# A nanobody against kynurenine formamidase

How can a binder grip a surface that combines acidic side chains, aromatic rings and exposed loop backbone? This site on a Tuberaceae kynurenine formamidase posed that problem, because burying polar groups costs energy unless new partners replace the displaced water.

Target: MTTTLKPPQELPYGSAHPLQSLDLYHQNLDPNTYWVIFIHGGAWRDPKMTKSSGHPLICSLLSKYPHLNAASINYRLSPHPCYPSNGNVARHPNHIDDVRLALSFLQERYSMKREKSVLVGHSAGAYMAFQIDAGCGAAAAAVVGVEGVYHLGKLVEEYADYEEFVGGAFGEGWKGVDEEVLVEVEDGRDGGGRVVLVHSSQDGLLSFGQSKYWAGVLRGRGRVVREVYDVVGNHNEVLEGAELVEVVEEELKGLEVEAGKGN

Starting nanobody: QVQLVETGGGLVQPGGSLRLSCTASGFTIIYSNMTWYRQAPGKQRELVAVIRFGGGRTNYTDSVRGRFTISRDNTKNMVYLQMNSLKPEDTAVYYCNVDDSPSWGQGTQVTVSS

Structure prediction before any mutation:
Amino acid sequence: MTTTLKPPQELPYGSAHPLQSLDLYHQNLDPNTYWVIFIHGGAWRDPKMTKSSGHPLICSLLSKYPHLNAASINYRLSPHPCYPSNGNVARHPNHIDDVRLALSFLQERYSMKREKSVLVGHSAGAYMAFQIDAGCGAAAAAVVGVEGVYHLGKLVEEYADYEEFVGGAFGEGWKGVDEEVLVEVEDGRDGGGRVVLVHSSQDGLLSFGQSKYWAGVLRGRGRVVREVYDVVGNHNEVLEGAELVEVVEEELKGLEVEAGKGN
Amino acid sequence: QVQLVETGGGLVQPGGSLRLSCTASGFTIIYSNMTWYRQAPGKQRELVAVIRFGGGRTNYTDSVRGRFTISRDNTKNMVYLQMNSLKPEDTAVYYCNVDDSPSWGQGTQVTVSS
């Protein structure tokens, strides 16, 4: 029921593959506008998981806060054994390089400011949101992980069968990918923005272990981390729930209060 | 088309047993995590048991651990929930799910009552 909102504009941000596209919700031309940026999950390979999984959250936020802008990002996918002929062949770093390219496109063409962005990553997308947050002081204003993966090694240790999709996305060297992020965090080169980790007890695919681990690492570095475990729904249903909207609303309101104080 | 059909529910006395079955059609379950959820009237749906793809590792919510056993038969494309030592608190509609899909079948009613 978004009859007062225009549908998103689907735009290519790159020319190497049709999946280098995003949905743009450009509601406000003010260059100081906050942006909500959604990065979908699906184990880096599930062709049924797309930028459309961000629509319920984004539409709910924009109907209440029409001064925001938003985008939901597709990226190239790795092979999936149930879809052997779909032509998806991406491997690390293709997925994260595509997300970086999408963010650069938004900065250059639509004046999105990284310090005015809220990254929302679901599952594998949460891992990528923190890959973006690492290595740079000009990181997002907030990063929200939803039912997220934060450490590939611990994921496979808990769920050995998941090595199949981790290996498919990251290759034989996948154990080293966690170190790419962890080195930046340990050296204090991660972003300084807000962090929220959201995880439902009804999630049948991932336990709280990923979120609890990552909260510990970030707090050990002095980051303020909010953990939210009372959301409703399974791994995918959380994206359509009012509780996630409320989580993101609280972060946006907090950011606006802080900006007012810094003047 | 992807379908999951739950069967095997019924009325049972406390301490009794039931075996639930989930028949999958329109896809093969070999590459899927399969779950059982349950929902009592007026309550939120809760996770009961998971069986993962590949090696078939299992996880259970604490209230059923040691009493319930999830299993799969990939050749029959079926998932099972063996429920032993049933308690009135296990009364619910039980649902089978694939890869935490937001789509749900009809479920099967389990009633534990003296």

All structures and binding effects here came from computation, not experiment. Residues are numbered sequentially along each chain, without an antibody numbering scheme. Each step mutated the template, the best nanobody up to that point.

## Step 1: Asp100→Gly

The nanobody's Asp100, in CDR3, hydrogen-bonded to the backbone of target Gly204 and His235 and lay against Leu205 and Asn234, close to the like-charged Asp203. Our model estimated that Asp100→Gly greatly diminished binding. No reliable pose emerged, perhaps because the side chain had anchored two target loops.

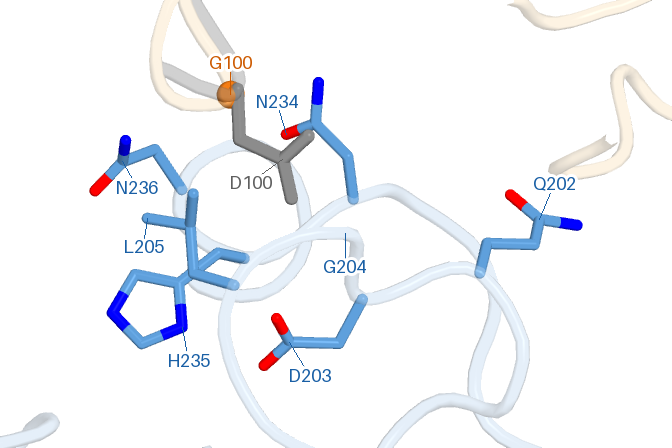
Asp100→Gly overlaid on the template's pose near Gly204 and His235, with the old side chain gray, the new residue orange and target residues blue. The close-ups each come from a single predicted structure, whose polar contacts are dashed; some don't hold up in repeat predictions, and the text doesn't count them.

## Step 2: Tyr31→Lys, Gly54→Arg and Asn97→Gln

Tyr31 in CDR1 rested on target Pro81 and Cys82, while Gly54 in CDR2 grazed Asp161 and Asn97 in CDR3 grazed Asn234. Owing to these mutations, the complex was predicted to weaken sharply. The model could not place the variant with confidence, and no single mutation could be blamed.

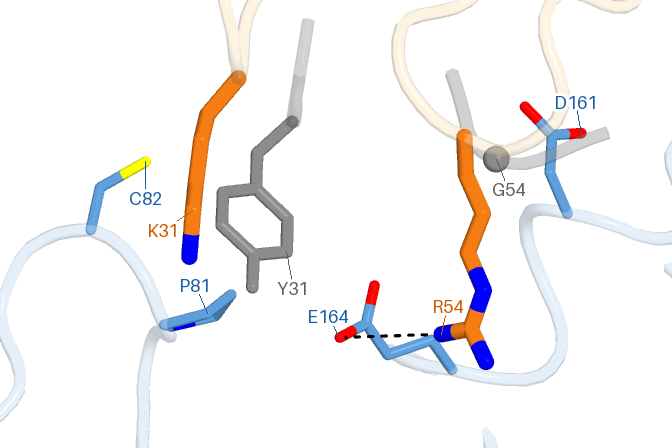
Tyr31→Lys and Gly54→Arg with target Pro81, Cys82 and Asp161.

## Step 3: Asp100→Asn

This mutation exchanged the carboxylate between target Gly204 and His235 for a similarly sized amide. The binder bearing Asp100→Asn fell far below the template in predicted binding, with no dependable pose. Since glycine had also fared badly, the carboxylate itself probably mattered: both its oxygens can accept hydrogen bonds from backbone NH groups.

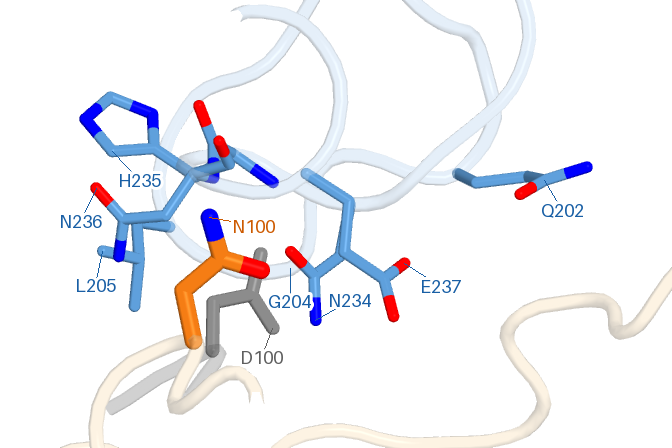
Asp100→Asn overlaid on the template's pose near target Gly204 and His235.

## Step 4: Pro102→Thr

Pro102 in CDR3 only brushed the target's helical Asn236 and Glu237. Our model estimated that Pro102→Thr greatly boosted binding, and this variant became the template. Threonine packed against both residues, and replacing the rigid proline may have let the loop settle closer.

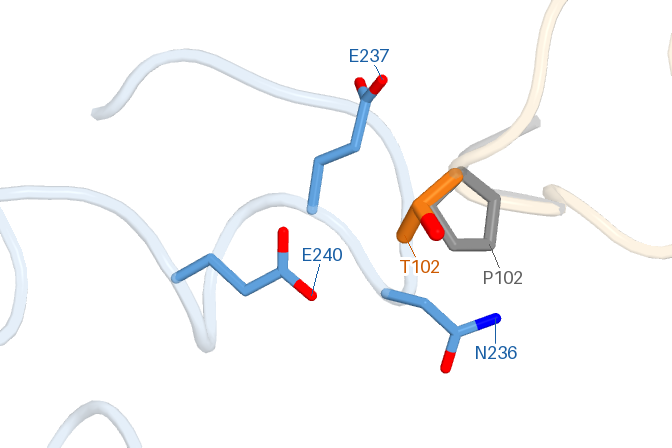
Pro102→Thr beside target Asn236 and Glu237.

## Step 5: Gly56→Arg

Gly56 in CDR2 made a backbone hydrogen bond to target Asp161. Owing to Gly56→Arg, the complex was expected to weaken. The bond disappeared, and arginine hardly reached Asp161 despite its opposite charge. The turn may have needed glycine's flexibility.

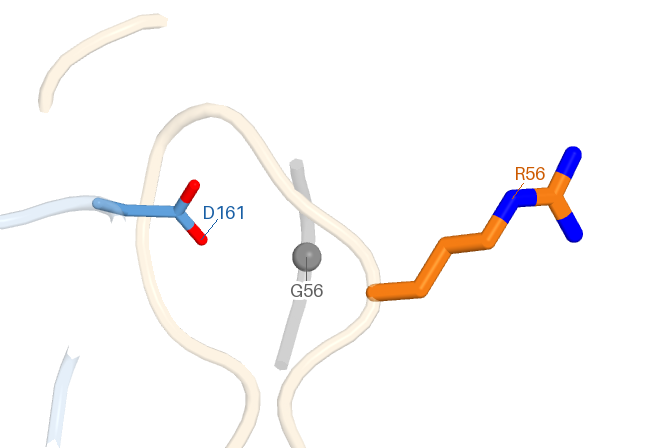
Gly56→Arg beside target Asp161.

## Step 6: Asp100→Asn with Thr102 present

In the Thr102 template, Asp100 still bridged the backbone of target Gly204 and His235. The binder bearing Asp100→Asn was predicted to underperform the template by a wide margin. Again no trustworthy pose appeared, so Thr102 evidently could not compensate for the carboxylate.

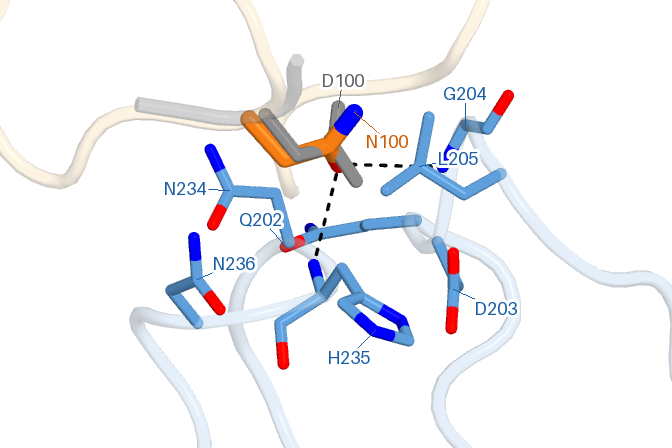
Asp100→Asn among target Asp203, Gly204 and His235.

## Step 7: Arg52→Met

Arg52 in CDR2 lay against target Tyr159 and Tyr162, hydrogen-bonding to Tyr162 and the backbone of Gly204 and Leu205. Our model estimated that Arg52→Met left binding about the same, so the template was retained. Methionine kept the tyrosine packing, but the arginine's hydrogen bonds vanished, as did Gly56's bond to Asp161. Packing seemed to be this position's main contribution.

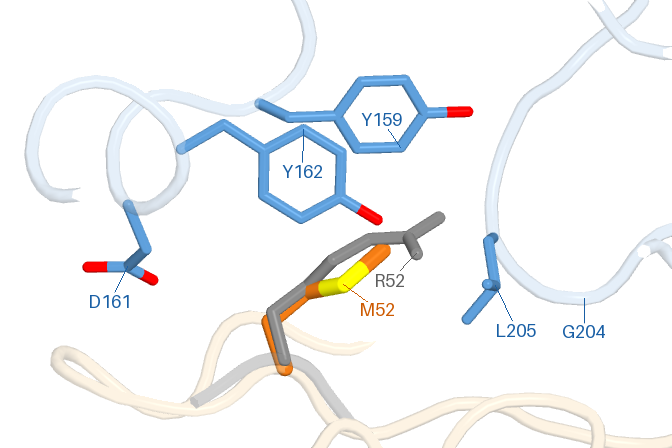
Arg52→Met against target Tyr159 and Tyr162.

## Step 8: Asn33→Tyr

Asn33 in CDR1 hydrogen-bonded to target Tyr162 and packed against it and Leu205. Owing to Asn33→Tyr, the modelled complex weakened. Tyrosine touched both residues but lacked the hydrogen bond. Its bulk probably displaced CDR2, where Arg52 lost its bond to Leu205, Phe53 left Tyr162 and Gly55 released Asp161.

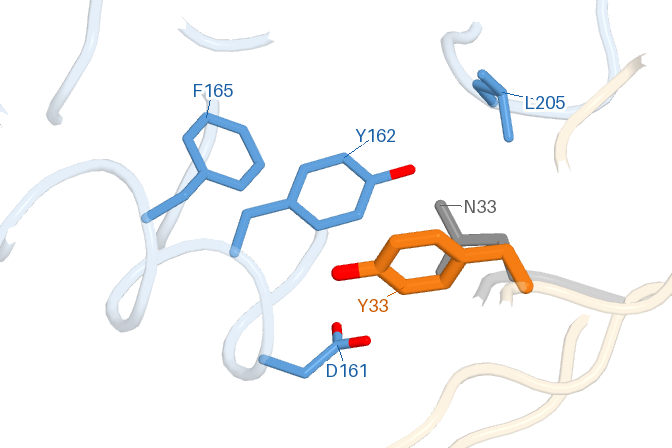
Asn33→Tyr near target Tyr162 and Leu205.

## Step 9: Asn33→Arg

Next, the asparagine between target Tyr162 and Leu205 became a long, charged residue. The binder bearing Asn33→Arg did far worse than the template in the prediction. It had no credible pose, plausibly because this space suited neither bulk nor a buried charge.

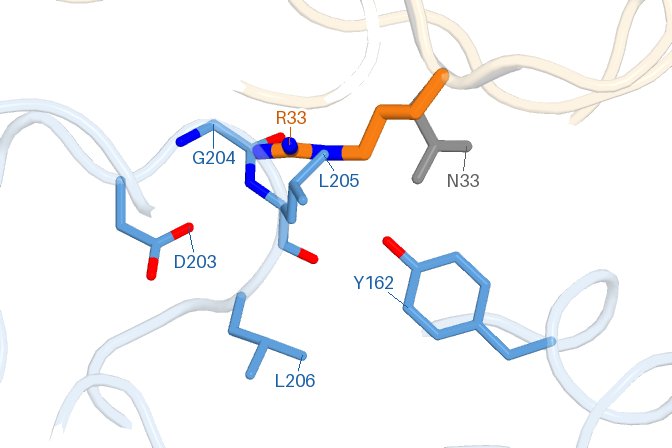
Asn33→Arg overlaid on the template's pose near target Tyr162 and Leu205.

## Step 10: Asn33→Thr

The same asparagine, hydrogen-bonded to target Tyr162, now became a small branched residue. Our model estimated that Asn33→Thr made little difference to binding, and Asn33 stayed. Threonine touched only Leu205, and Arg52 lost its bond to that residue's backbone. Across all three replacements, small size appeared to matter more than the hydrogen bond.

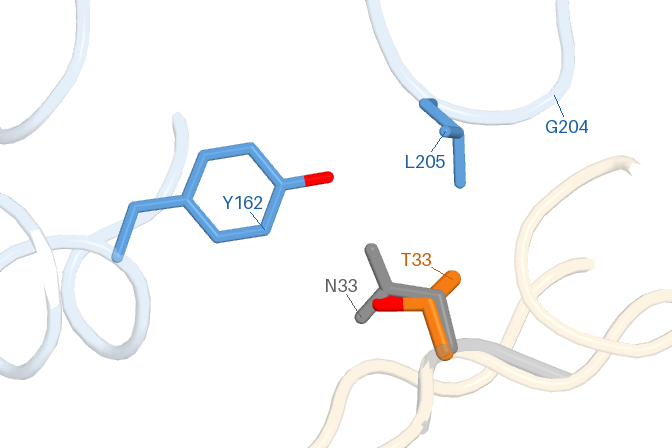
Asn33→Thr near target Tyr162 and Leu205.

## Step 11: Arg52→Phe

An aromatic ring replaced the arginine that packed on target Tyr159 and Tyr162 and hydrogen-bonded nearby. Owing to Arg52→Phe, the contacts shifted, but the complex was predicted to hold about as before, and Arg52 remained. Like methionine, phenylalanine preserved the packing while the arginine's hydrogen bonds and Gly56's bond to Asp161 were lost. Nonpolar contact may have offset those losses.

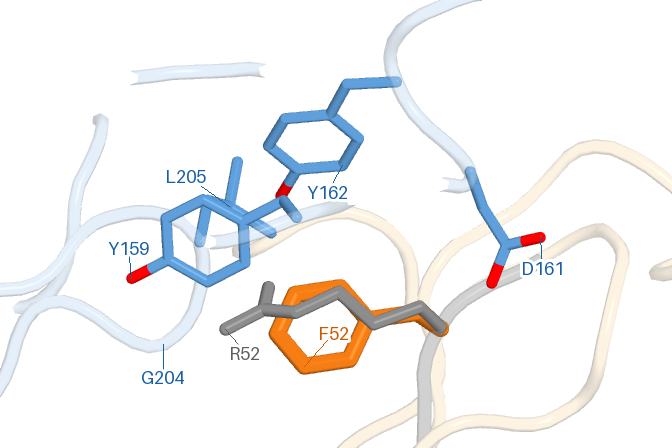
Arg52→Phe against target Tyr159 and Tyr162.

## Step 12: Tyr31→Ile, Gly54→Ser and Thr102→Lys

Tyr31 covered target Pro81 and Cys82, Gly54 skimmed Asp161, and Thr102 packed against Asn236 and Glu237. The binder bearing these mutations was predicted to underperform the template. Ser54 met Asp161 and Lys102 added a salt bridge to Glu240, but Ile31 no longer reached Pro81. Among other shifts, CDR2 lost the same three contacts as in step 8. The losses apparently outweighed the gains, though the cause could not be isolated.

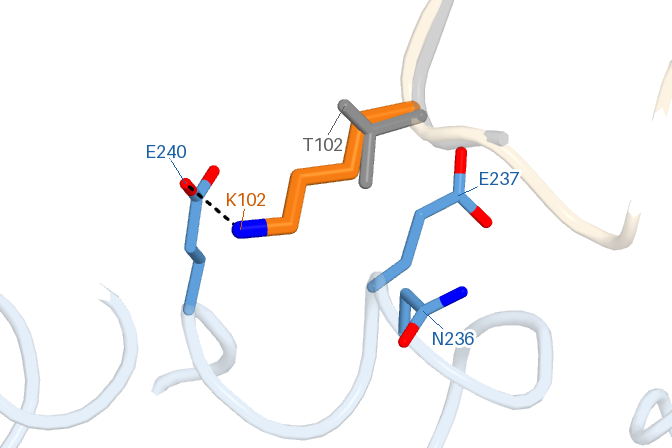
Thr102→Lys beside target Asn236, Glu237 and Glu240.

## Step 13: Gly55→His

Gly55 in CDR2 hydrogen-bonded to target Asp161 through its backbone. Our model estimated that Gly55→His boosted binding, making this the new template. Histidine kept that bond and added one from its side chain. Gly56 lost its bond, but Arg52 and Arg57 now packed on Asp161, with Arg57 forming a salt bridge. Surrounding the carboxylate with more donors probably explained the gain.

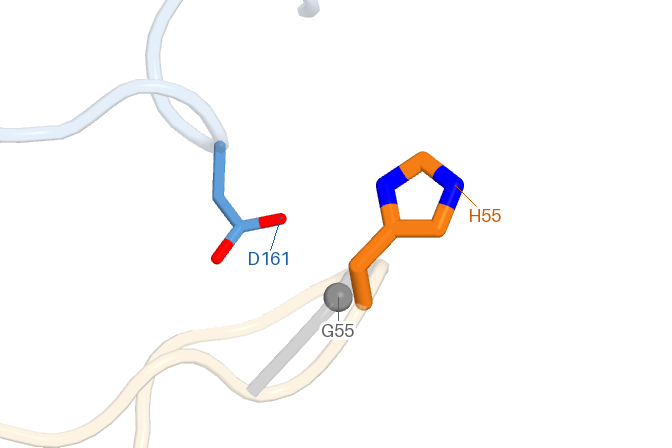
Gly55→His beside target Asp161.

## Step 14: Phe53→Leu, His55→Gly and Arg57→Thr

In CDR2, Phe53 contacted target Asp161, Tyr162, Glu164 and Phe165. His55 and Arg57 both bonded to Asp161, and Arg57 also touched Ala160. Owing to these mutations, the complex was predicted to strengthen, and all three were kept.

Leu53 retained Tyr162, Glu164 and Phe165. The salt bridge, the histidine's side-chain bond and Arg52's packing on Asp161 disappeared. However, Gly55, Gly56 and Thr57 all offered backbone hydrogen bonds to Asp161, and the Thr57 hydroxyl added another. This compact arrangement may have fitted the carboxylate better, but no mutation could be credited alone.

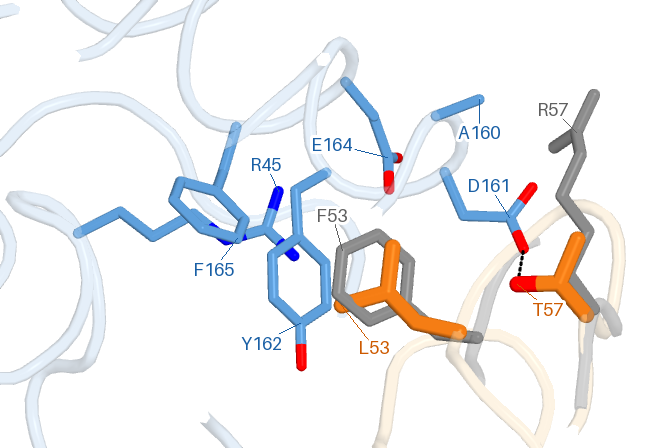
Phe53→Leu and Arg57→Thr near target Asp161, Tyr162, Glu164 and Phe165.

## What this target wants from a binder

The best design came from step 14 and carried Phe53→Leu, Arg57→Thr and Pro102→Thr. Its interface was modelled with confidence, and its predicted binding far exceeded that of the starting nanobody.

Final nanobody: QVQLVETGGGLVQPGGSLRLSCTASGFTIIYSNMTWYRQAPGKQRELVAVIRLGGGTTNYTDSVRGRFTISRDNTKNMVYLQMNSLKPEDTAVYYCNVDDSTSWGQGTQVTVSS

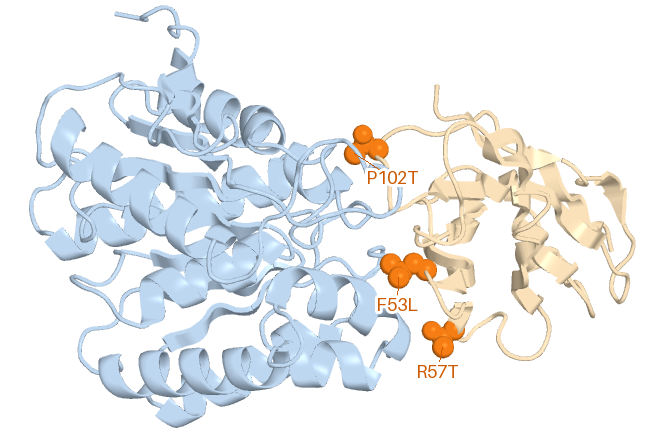
The final complex, with the target pale blue, the nanobody pale orange and side chains that differ from the start as orange spheres.

The predictions favored aspartate at binder position 100, facing the Gly204 and His235 backbone, and threonine over proline at 102, against Asn236 and Glu237. They also favored a CDR2 turn that presented hydrogen-bond donors to Asp161, with glycine at 56. Position 33 suited a small polar residue, while 52 accepted arginine, methionine or phenylalanine against Tyr159 and Tyr162.

Leu53 and Tyr31 supplied further packing, although neither was tested alone. Framework residues Tyr37, Gln44, Arg45, Leu47 and Trp104, which were never mutated, together contacted target Gln202, Gly204 and Glu237.

The predictions argued against removing the carboxylate at 100, crowding position 33, or adding positive charge merely because a target acid lay nearby.